Interviewer: An arginine on a helix of our target, the YcfA-like protein from Bacillota, sits among acidic side chains from both chains of an antibody Fv.

The target is: MKSYSSREILKILNADGWYEVNCVGDHHQFKHPIKKGKVTVPHPKKDLPIRTVKSIFKQAGINIS

The starting Fv is: VH: QVQLVQSGAEVKKPGASVKVSCKASGYTFTVNEINWVRQATGQGLEWMGWMLLNNGKTGYAQKFQGRVTMTRNTSISTAYMELSSLRSEDTAVYYCARENFFNISTFAFAMDVWGQGTTVTVSS VL: QSVLTQPPSVSAAPGQKVTISCSGSSSNIGSRNVYWYQQLPGTAPKLLIYSNDKRASGIPDRFSGSKSGTSATLGITGLQTGDEADYYCGTVDRSPDGADVFGGGTKLTVL

Computed backbone of the complex, before any changes:
Amino acid sequence: MKSYSSREILKILNADGWYEVNCVGDHHQFKHPIKKGKVTVPHPKKDLPIRTVKSIFKQAGINIS
Amino acid sequence: QVQLVQSGAEVKKPGASVKVSCKASGYTFTVNEINWVRQATGQGLEWMGWMLLNNGKTGYAQKFQGRVTMTRNTSISTAYMELSSLRSEDTAVYYCARENFFNISTFAFAMDVWGQGTTVTVSS
Amino acid sequence: QSVLTQPPSVSAAPGQKVTISCSGSSSNIGSRNVYWYQQLPGTAPKLLIYSNDKRASGIPDRFSGSKSGTSATLGITGLQTGDEADYYCGTVDRSPDGADVFGGGTKLTVL
């Protein structure tokens, strides 16, 4: 599976401990109690571009191989 | 041991609302998604919606949009599903289920732990 | 009608093998993982198979799953009377809200 929905990304962020702190339009922003920085996810989206998915996982420090 | 314990059976009249609770134990409540699934007598499983417990997001099946509200109280590890404007066809057993992740990189998720079910009877 | 199609019933004698099919589409089985549940009479569903072919913890290897194209199959060998149950396939349909969908269920009778 090479295609990711925004729900699938939010599911992974939730499991890793990210919580929503802001939403501007369809852009949801998340913080982590331990990890630094913010992660932004466009939601709801049926399919996210692969570049966006990789950027989100990089921002979140989540290794997907 | 991982467990979901639901509130007891309910009898309601048409037009009323019901709120079913689902208390989790044996794991970190906010890590996993909770789903709600119902089953009318002699019928199949019908998915109602999901809730991500750390970020608060929900998604409801189209059939229930406008009648269902899912909430949680993280301090007592409890999820709730409220269904309003009840009809006789809402008579069913209502289940909560934890979605566990088995492998994040392959999206290996499934509902691995289910509550015992809550029977809701809607009768005039 | 269920989004995923299963035969309404199957039967076989103790010790025999059965398969239960689950037909979907490119928007669900064709693009997402399949899971299988066993529901014994009067009980909550129990996870048998996740990720198309992985057995859940404590599930004996008599239960197997597979997926090809837009179809999935649950296989049960060495049938026991305790295997009499309803069996459901499930997956996620591709949508922004990520709706879960189930098959209509298959009643297994062991005779």

How should we read the mutants?

Designer: Every structure and outcome here is a model's prediction, not a measurement, and real binding may differ. Binder residues are marked VH or VL, unmarked residues are the target's, and numbering is sequential along each chain. That arginine is Arg7.

Interviewer: What does VH Val31→Arg + VH Phe107→Leu do?

Designer: By the model, this mutant is more likely to bind, and it becomes the incumbent on which we build. In CDR-H1, the arginine still rests against Ala15 but loses valine's backbone hydrogen bond to Asn14. In CDR-H3, leucine keeps Tyr4 and Glu8 while trading Ile12 for Lys2. Neither replacement can be credited alone.

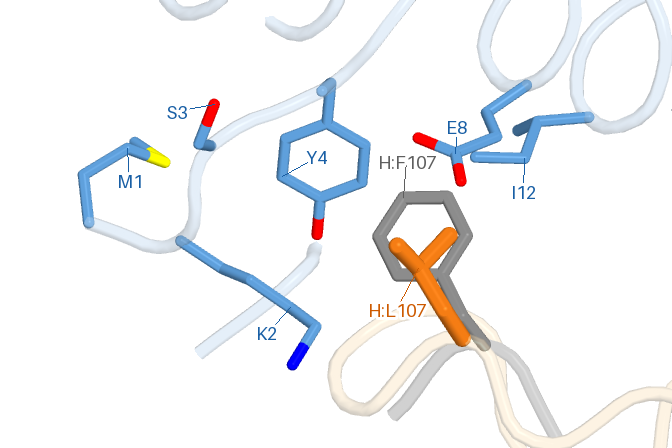
VH Phe107→Leu, with the old side chain gray, the new one orange, and target residues including Lys2, Tyr4, Glu8 and Ile12 blue. The close-ups each come from a single predicted structure, whose polar contacts are dashed; the text goes by what most predictions agree on, which may be fewer bonds.

Interviewer: And VH Phe101→Pro + VH Phe109→Ala, in CDR-H3?

Designer: Binding is predicted to be far less likely, and no reliable complex emerges. The two rings cover Lys11, Ile12 and Ala15 in the incumbent. Losing that cover could hurt, as could constraining the loop with proline.

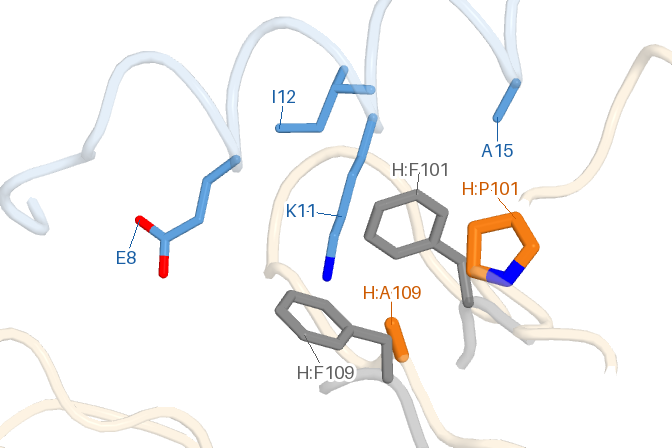
VH Phe101→Pro + VH Phe109→Ala beside Glu8, Lys11, Ile12 and Ala15.

Interviewer: What about VH Asn54→Phe + VH Thr106→Trp?

Designer: The model finds it far less likely to bind and cannot place it with confidence. The CDR-H2 asparagine hydrogen-bonds to Asn14 through its backbone and also to the backbone of Trp18, a polar task unsuited to phenylalanine. The threonine only grazes Lys2, though tryptophan's bulk may matter too.

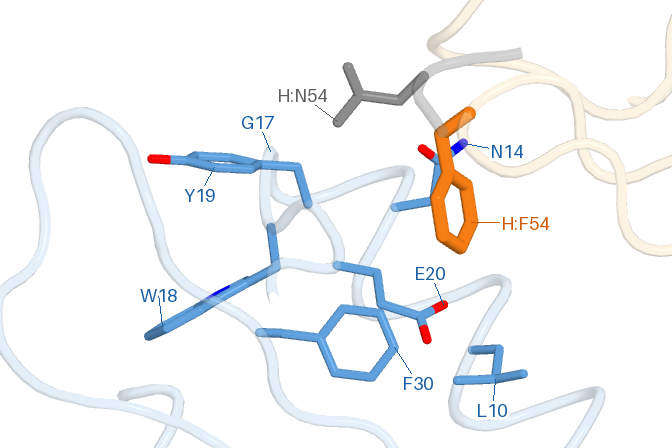
VH Asn54→Phe near Asn14, Gly17 and Trp18.

Interviewer: How does VH Leu107→Gly fare?

Designer: It is less likely to bind, by the model. Glycine hardly reaches Lys2 and Tyr4 and gives up Glu8, which also loses its salt bridge to VL Arg32. New polar contacts elsewhere apparently cannot make up for the missing side chain.

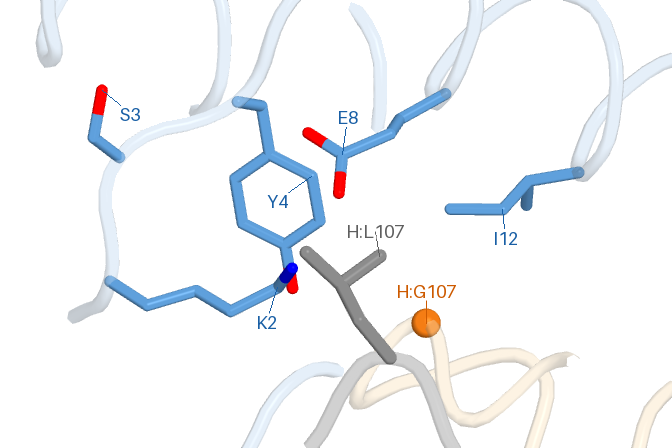
VH Leu107→Gly facing Lys2, Tyr4 and Glu8.

Interviewer: And VH Glu33→Pro + VH Thr106→Pro?

Designer: The prediction makes binding less likely. Proline in CDR-H1 still lies against Lys11 but cannot form glutamate's salt bridge to Arg7. The CDR-H3 proline has no lasting target contact, and neighboring VH Leu107 loses Lys2, so either could contribute.

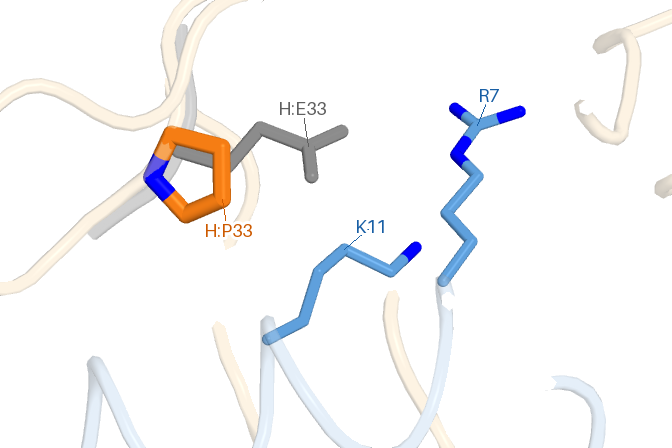
VH Glu33→Pro with Arg7 and Lys11.

Interviewer: What comes of VH Asn55→Ser, in CDR-H2?

Designer: The model rates it more likely to bind, making it the incumbent. Asparagine skims Asn14, Glu20 and Phe30, while serine skims only Asn14. A smaller residue may fit this turn more easily, but the contacts don't explain the gain.

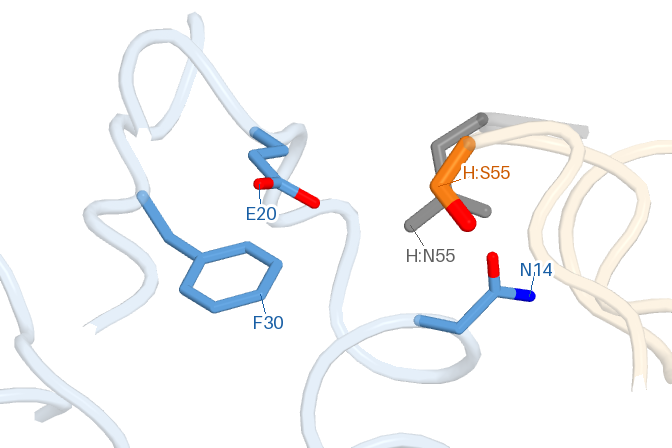
VH Asn55→Ser near Asn14, Glu20 and Phe30.

Interviewer: What about VH Glu33→Lys + VH Ser105→Met?

Designer: This mutant is predicted far less likely to bind, with no dependable pose. Lysine puts a positive charge where glutamate meets Arg7 and Lys11, so repulsion is plausible. Methionine might also crowd Ile64, against which the CDR-H3 serine sits.

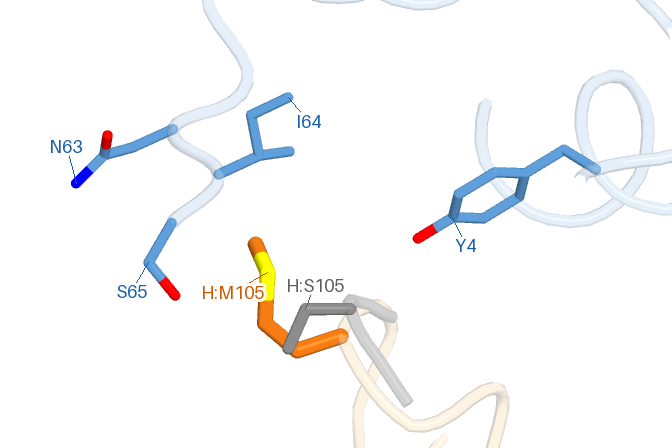
VH Ser105→Met near Tyr4, Asn63 and Ile64.

Interviewer: And VH Asn100→Gln?

Designer: Binding is about as likely as before, by the model, so the incumbent stays. Neither amide makes a persistent target contact from this CDR-H3 position.

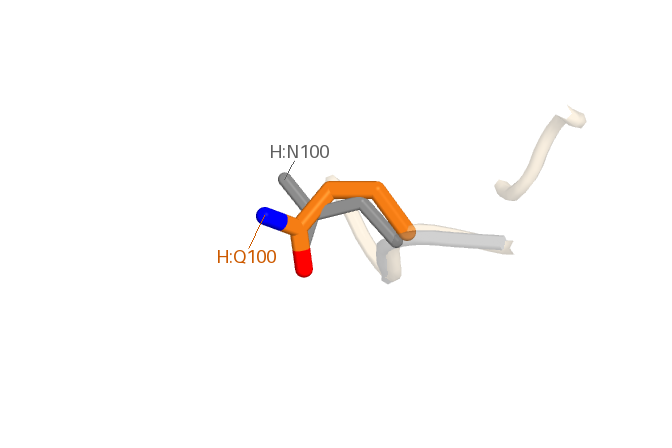
VH Asn100→Gln, with no target residue close enough to draw.

Interviewer: How about VH Phe101→Leu + VL Asp100→Glu?

Designer: Together they make binding more likely in the model, and both carry forward. Leucine nestles against Ile12, whereas the ring lies on Ala15, and VH Phe109 gains contact with Glu8. In CDR-L3, the longer acid preserves the salt bridge to Arg7. Their contributions can't be separated.

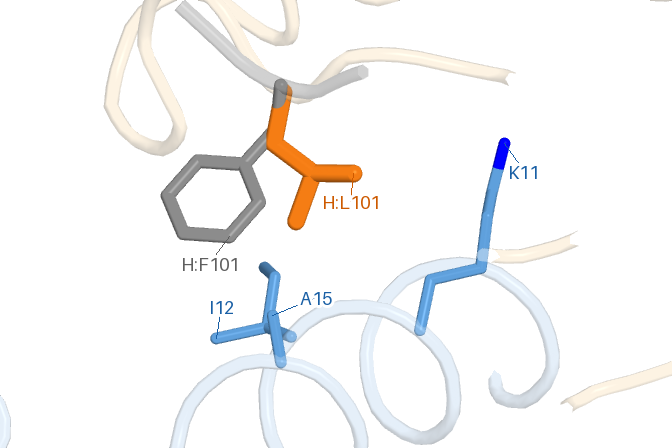
VH Phe101→Leu beside Lys11, Ile12 and Ala15.

Interviewer: What does VH Leu52→Asn do?

Designer: It leaves the Fv far less likely to bind, by the model. Leucine lies across Leu10, Lys11 and Asn14, but asparagine merely brushes Asn14. Nearby VH Asn54 loses its hydrogen bonds to Asn14 and Trp18, and VH Ser55 loses the backbone bond it makes to Asn14 in the incumbent. This suggests that leucine's hydrophobic packing holds CDR-H2 in place.

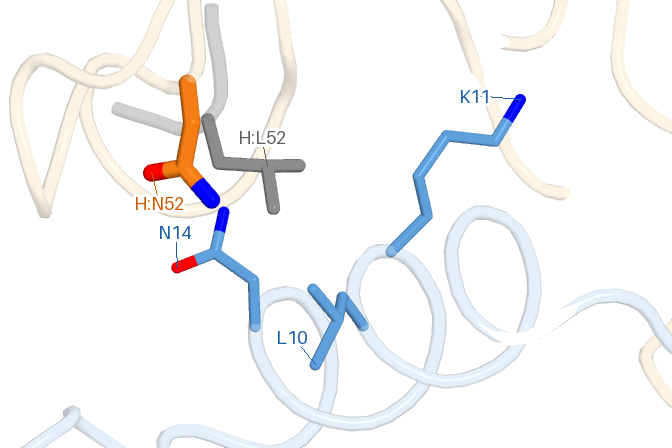
VH Leu52→Asn with Leu10, Lys11 and Asn14.

Interviewer: And VH Ile104→Phe + VH Thr106→Ser, in CDR-H3?

Designer: That pair is computed to be less likely to bind. Phenylalanine keeps Ile12 but shifts from Ile64 to Ile62 and loses isoleucine's backbone hydrogen bond to Tyr4. Serine drops a faint contact with Lys2. The ring may displace the loop, though this mutant doesn't isolate it.

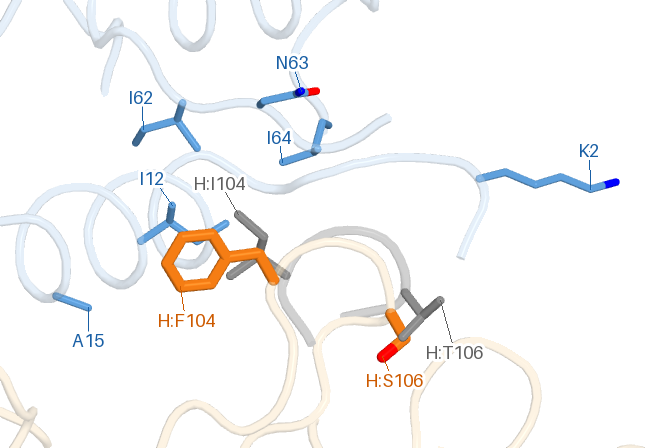
VH Ile104→Phe + VH Thr106→Ser among Lys2, Ile12, Ile62 and Ile64.

Interviewer: What about VL Arg94→Lys, in CDR-L3?

Designer: The predicted chance of binding hardly moves, and the incumbent keeps arginine. Both side chains form a salt bridge with Asp47, so either positive group seems to serve.

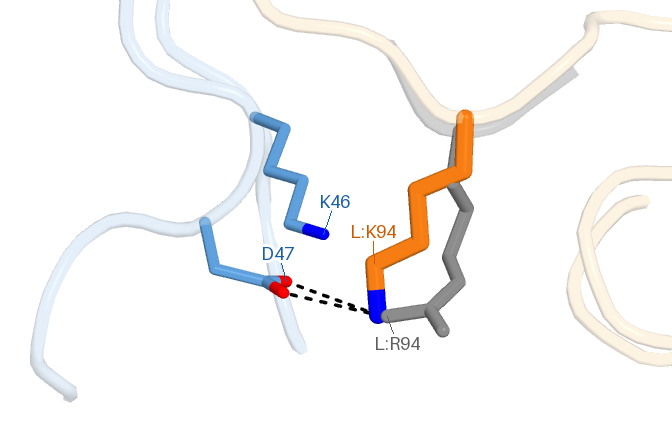
VL Arg94→Lys near Lys46 and Asp47.

Interviewer: And VL Arg32→Tyr + VL Arg94→Gly?

Designer: Binding becomes far less likely, by the model, and the Fv docks differently. The CDR-L1 arginine's bonds to Glu8 and the Ser3 backbone disappear, as does the CDR-L3 bridge to Asp47. Tyrosine lands on Gly17, and glycine finds no steady partner. The two charges may help orient the Fv.

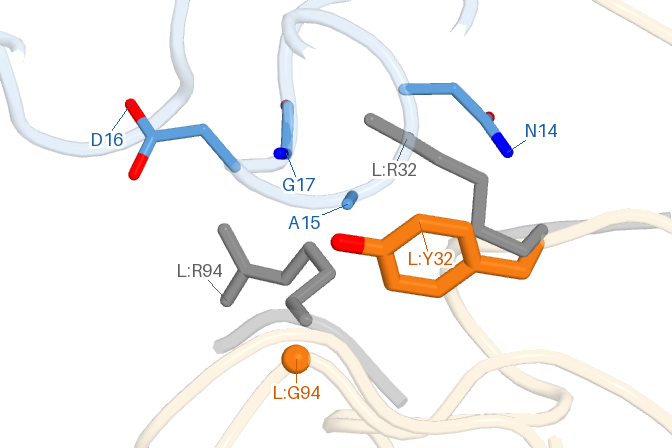
VL Arg32→Tyr + VL Arg94→Gly with Asn14, Ala15, Asp16 and Gly17, the old binder laid onto the new pose.

Interviewer: How does VH Ser55→Pro + VH Lys57→Arg fare?

Designer: The model judges it far less likely to bind and settles on no trustworthy arrangement. Proline lacks the backbone NH with which serine may bond to Asn14. Arginine keeps the charge but may not fit lysine's place against Leu10, with its salt bridge to Glu20 and hydrogen bond to His28.

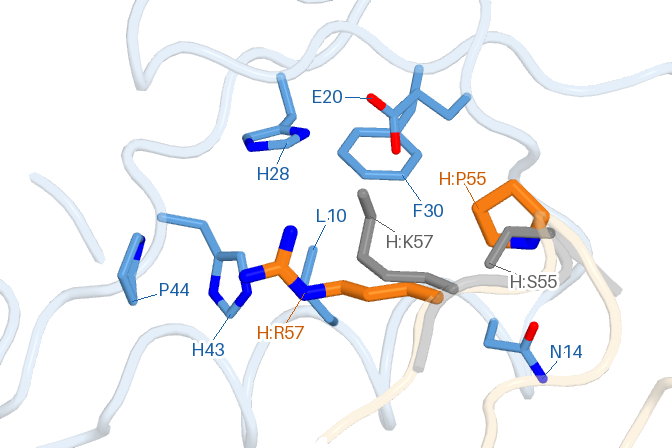
VH Ser55→Pro + VH Lys57→Arg near Leu10, Asn14, Glu20 and His28, the mutant laid onto the earlier design's pose.

Interviewer: What about VH Asn35→Gln + VL Glu100→Gln?

Designer: It is expected to be less likely to bind. VH position 35 only brushes Arg7 with either amide. The VL glutamine loses the Arg7 salt bridge and just grazes Lys11, which points to the missing charge without proving it.

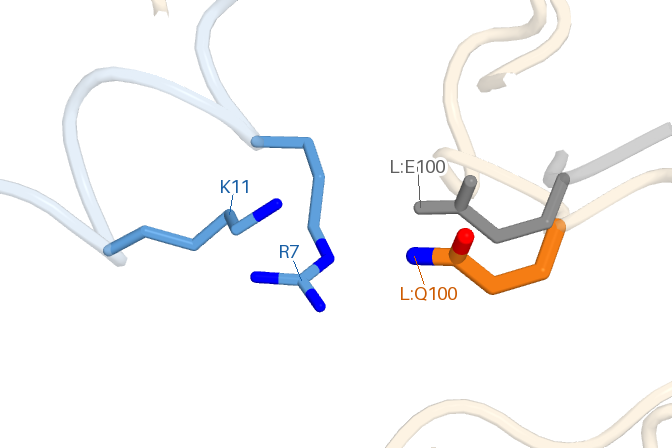
VL Glu100→Gln with Arg7 and Lys11.

Interviewer: And VH Leu53→Phe, in CDR-H2?

Designer: By the model, binding is less likely. Leucine's light contact with Asn14 goes, the ring finds no stable partner, and VH Ser55 loses its bond to Asn14. CDR-H3 also sheds packing on Glu8 and Lys11, so the extra bulk may act indirectly.

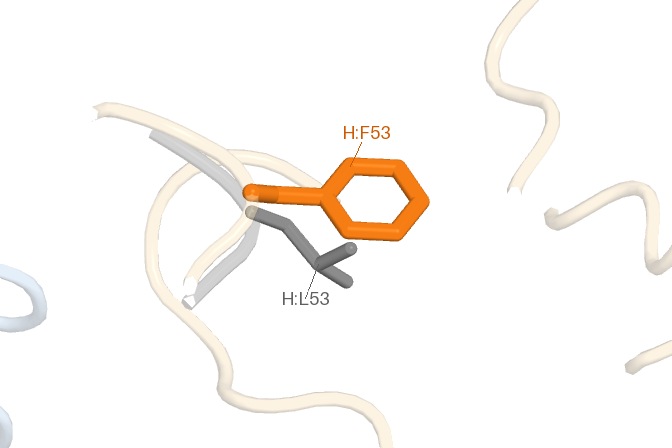
VH Leu53→Phe, with no target residue near enough to show.

Interviewer: Which design comes out best overall?

Designer: The one carrying VH Val31→Arg + VH Asn55→Ser + VH Phe101→Leu + VH Phe107→Leu + VL Asp100→Glu. The model finds it far more likely to bind than the starting Fv, with moderate confidence in its interface.

Its sequence is: VH: QVQLVQSGAEVKKPGASVKVSCKASGYTFTRNEINWVRQATGQGLEWMGWMLLNSGKTGYAQKFQGRVTMTRNTSISTAYMELSSLRSEDTAVYYCARENLFNISTLAFAMDVWGQGTTVTVSS VL: QSVLTQPPSVSAAPGQKVTISCSGSSSNIGSRNVYWYQQLPGTAPKLLIYSNDKRASGIPDRFSGSKSGTSATLGITGLQTGDEADYYCGTVDRSPDGAEVFGGGTKLTVL

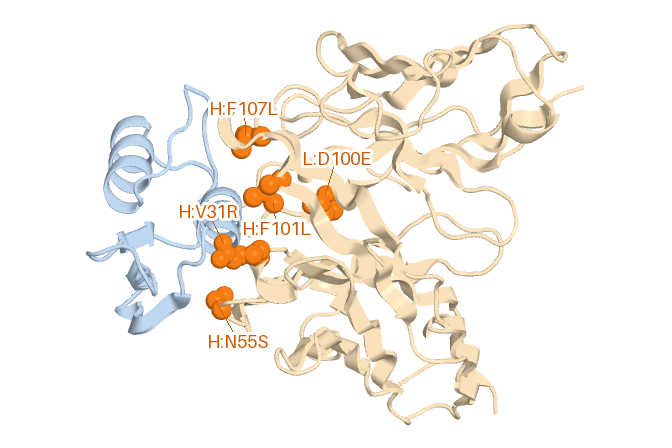
The whole final complex, with the target pale blue, the binder pale orange and side chains that differ from the start as orange spheres.

Interviewer: So what does this target want from a binder?

Designer: The predictions favor matched charges around hydrophobic packing. Acids at VH 33, VH 99 and VL 100 meet Arg7 and Lys11. VL Arg32 pairs with Glu8, VH Lys57 with Glu20, and arginine or lysine at VL 94 with Asp47.

For packing, they favor VH Leu52 across Leu10 and Lys11, VH Leu107 on Tyr4, and nonpolar side chains at VH 101, 104 and 109 around Ile12. Near Asn14, they favor compact polar residues, VH Asn54 and VH Ser55, whose backbones supply hydrogen bonds.

They disfavor asparagine at VH 52, glycine at VH 107 and phenylalanine at VH 53. Less certainly, because the evidence comes from paired replacements, they also disfavor removing or reversing the paired charges, putting proline in the contact loops, and adding aromatic bulk at VH 54, 104 or 106.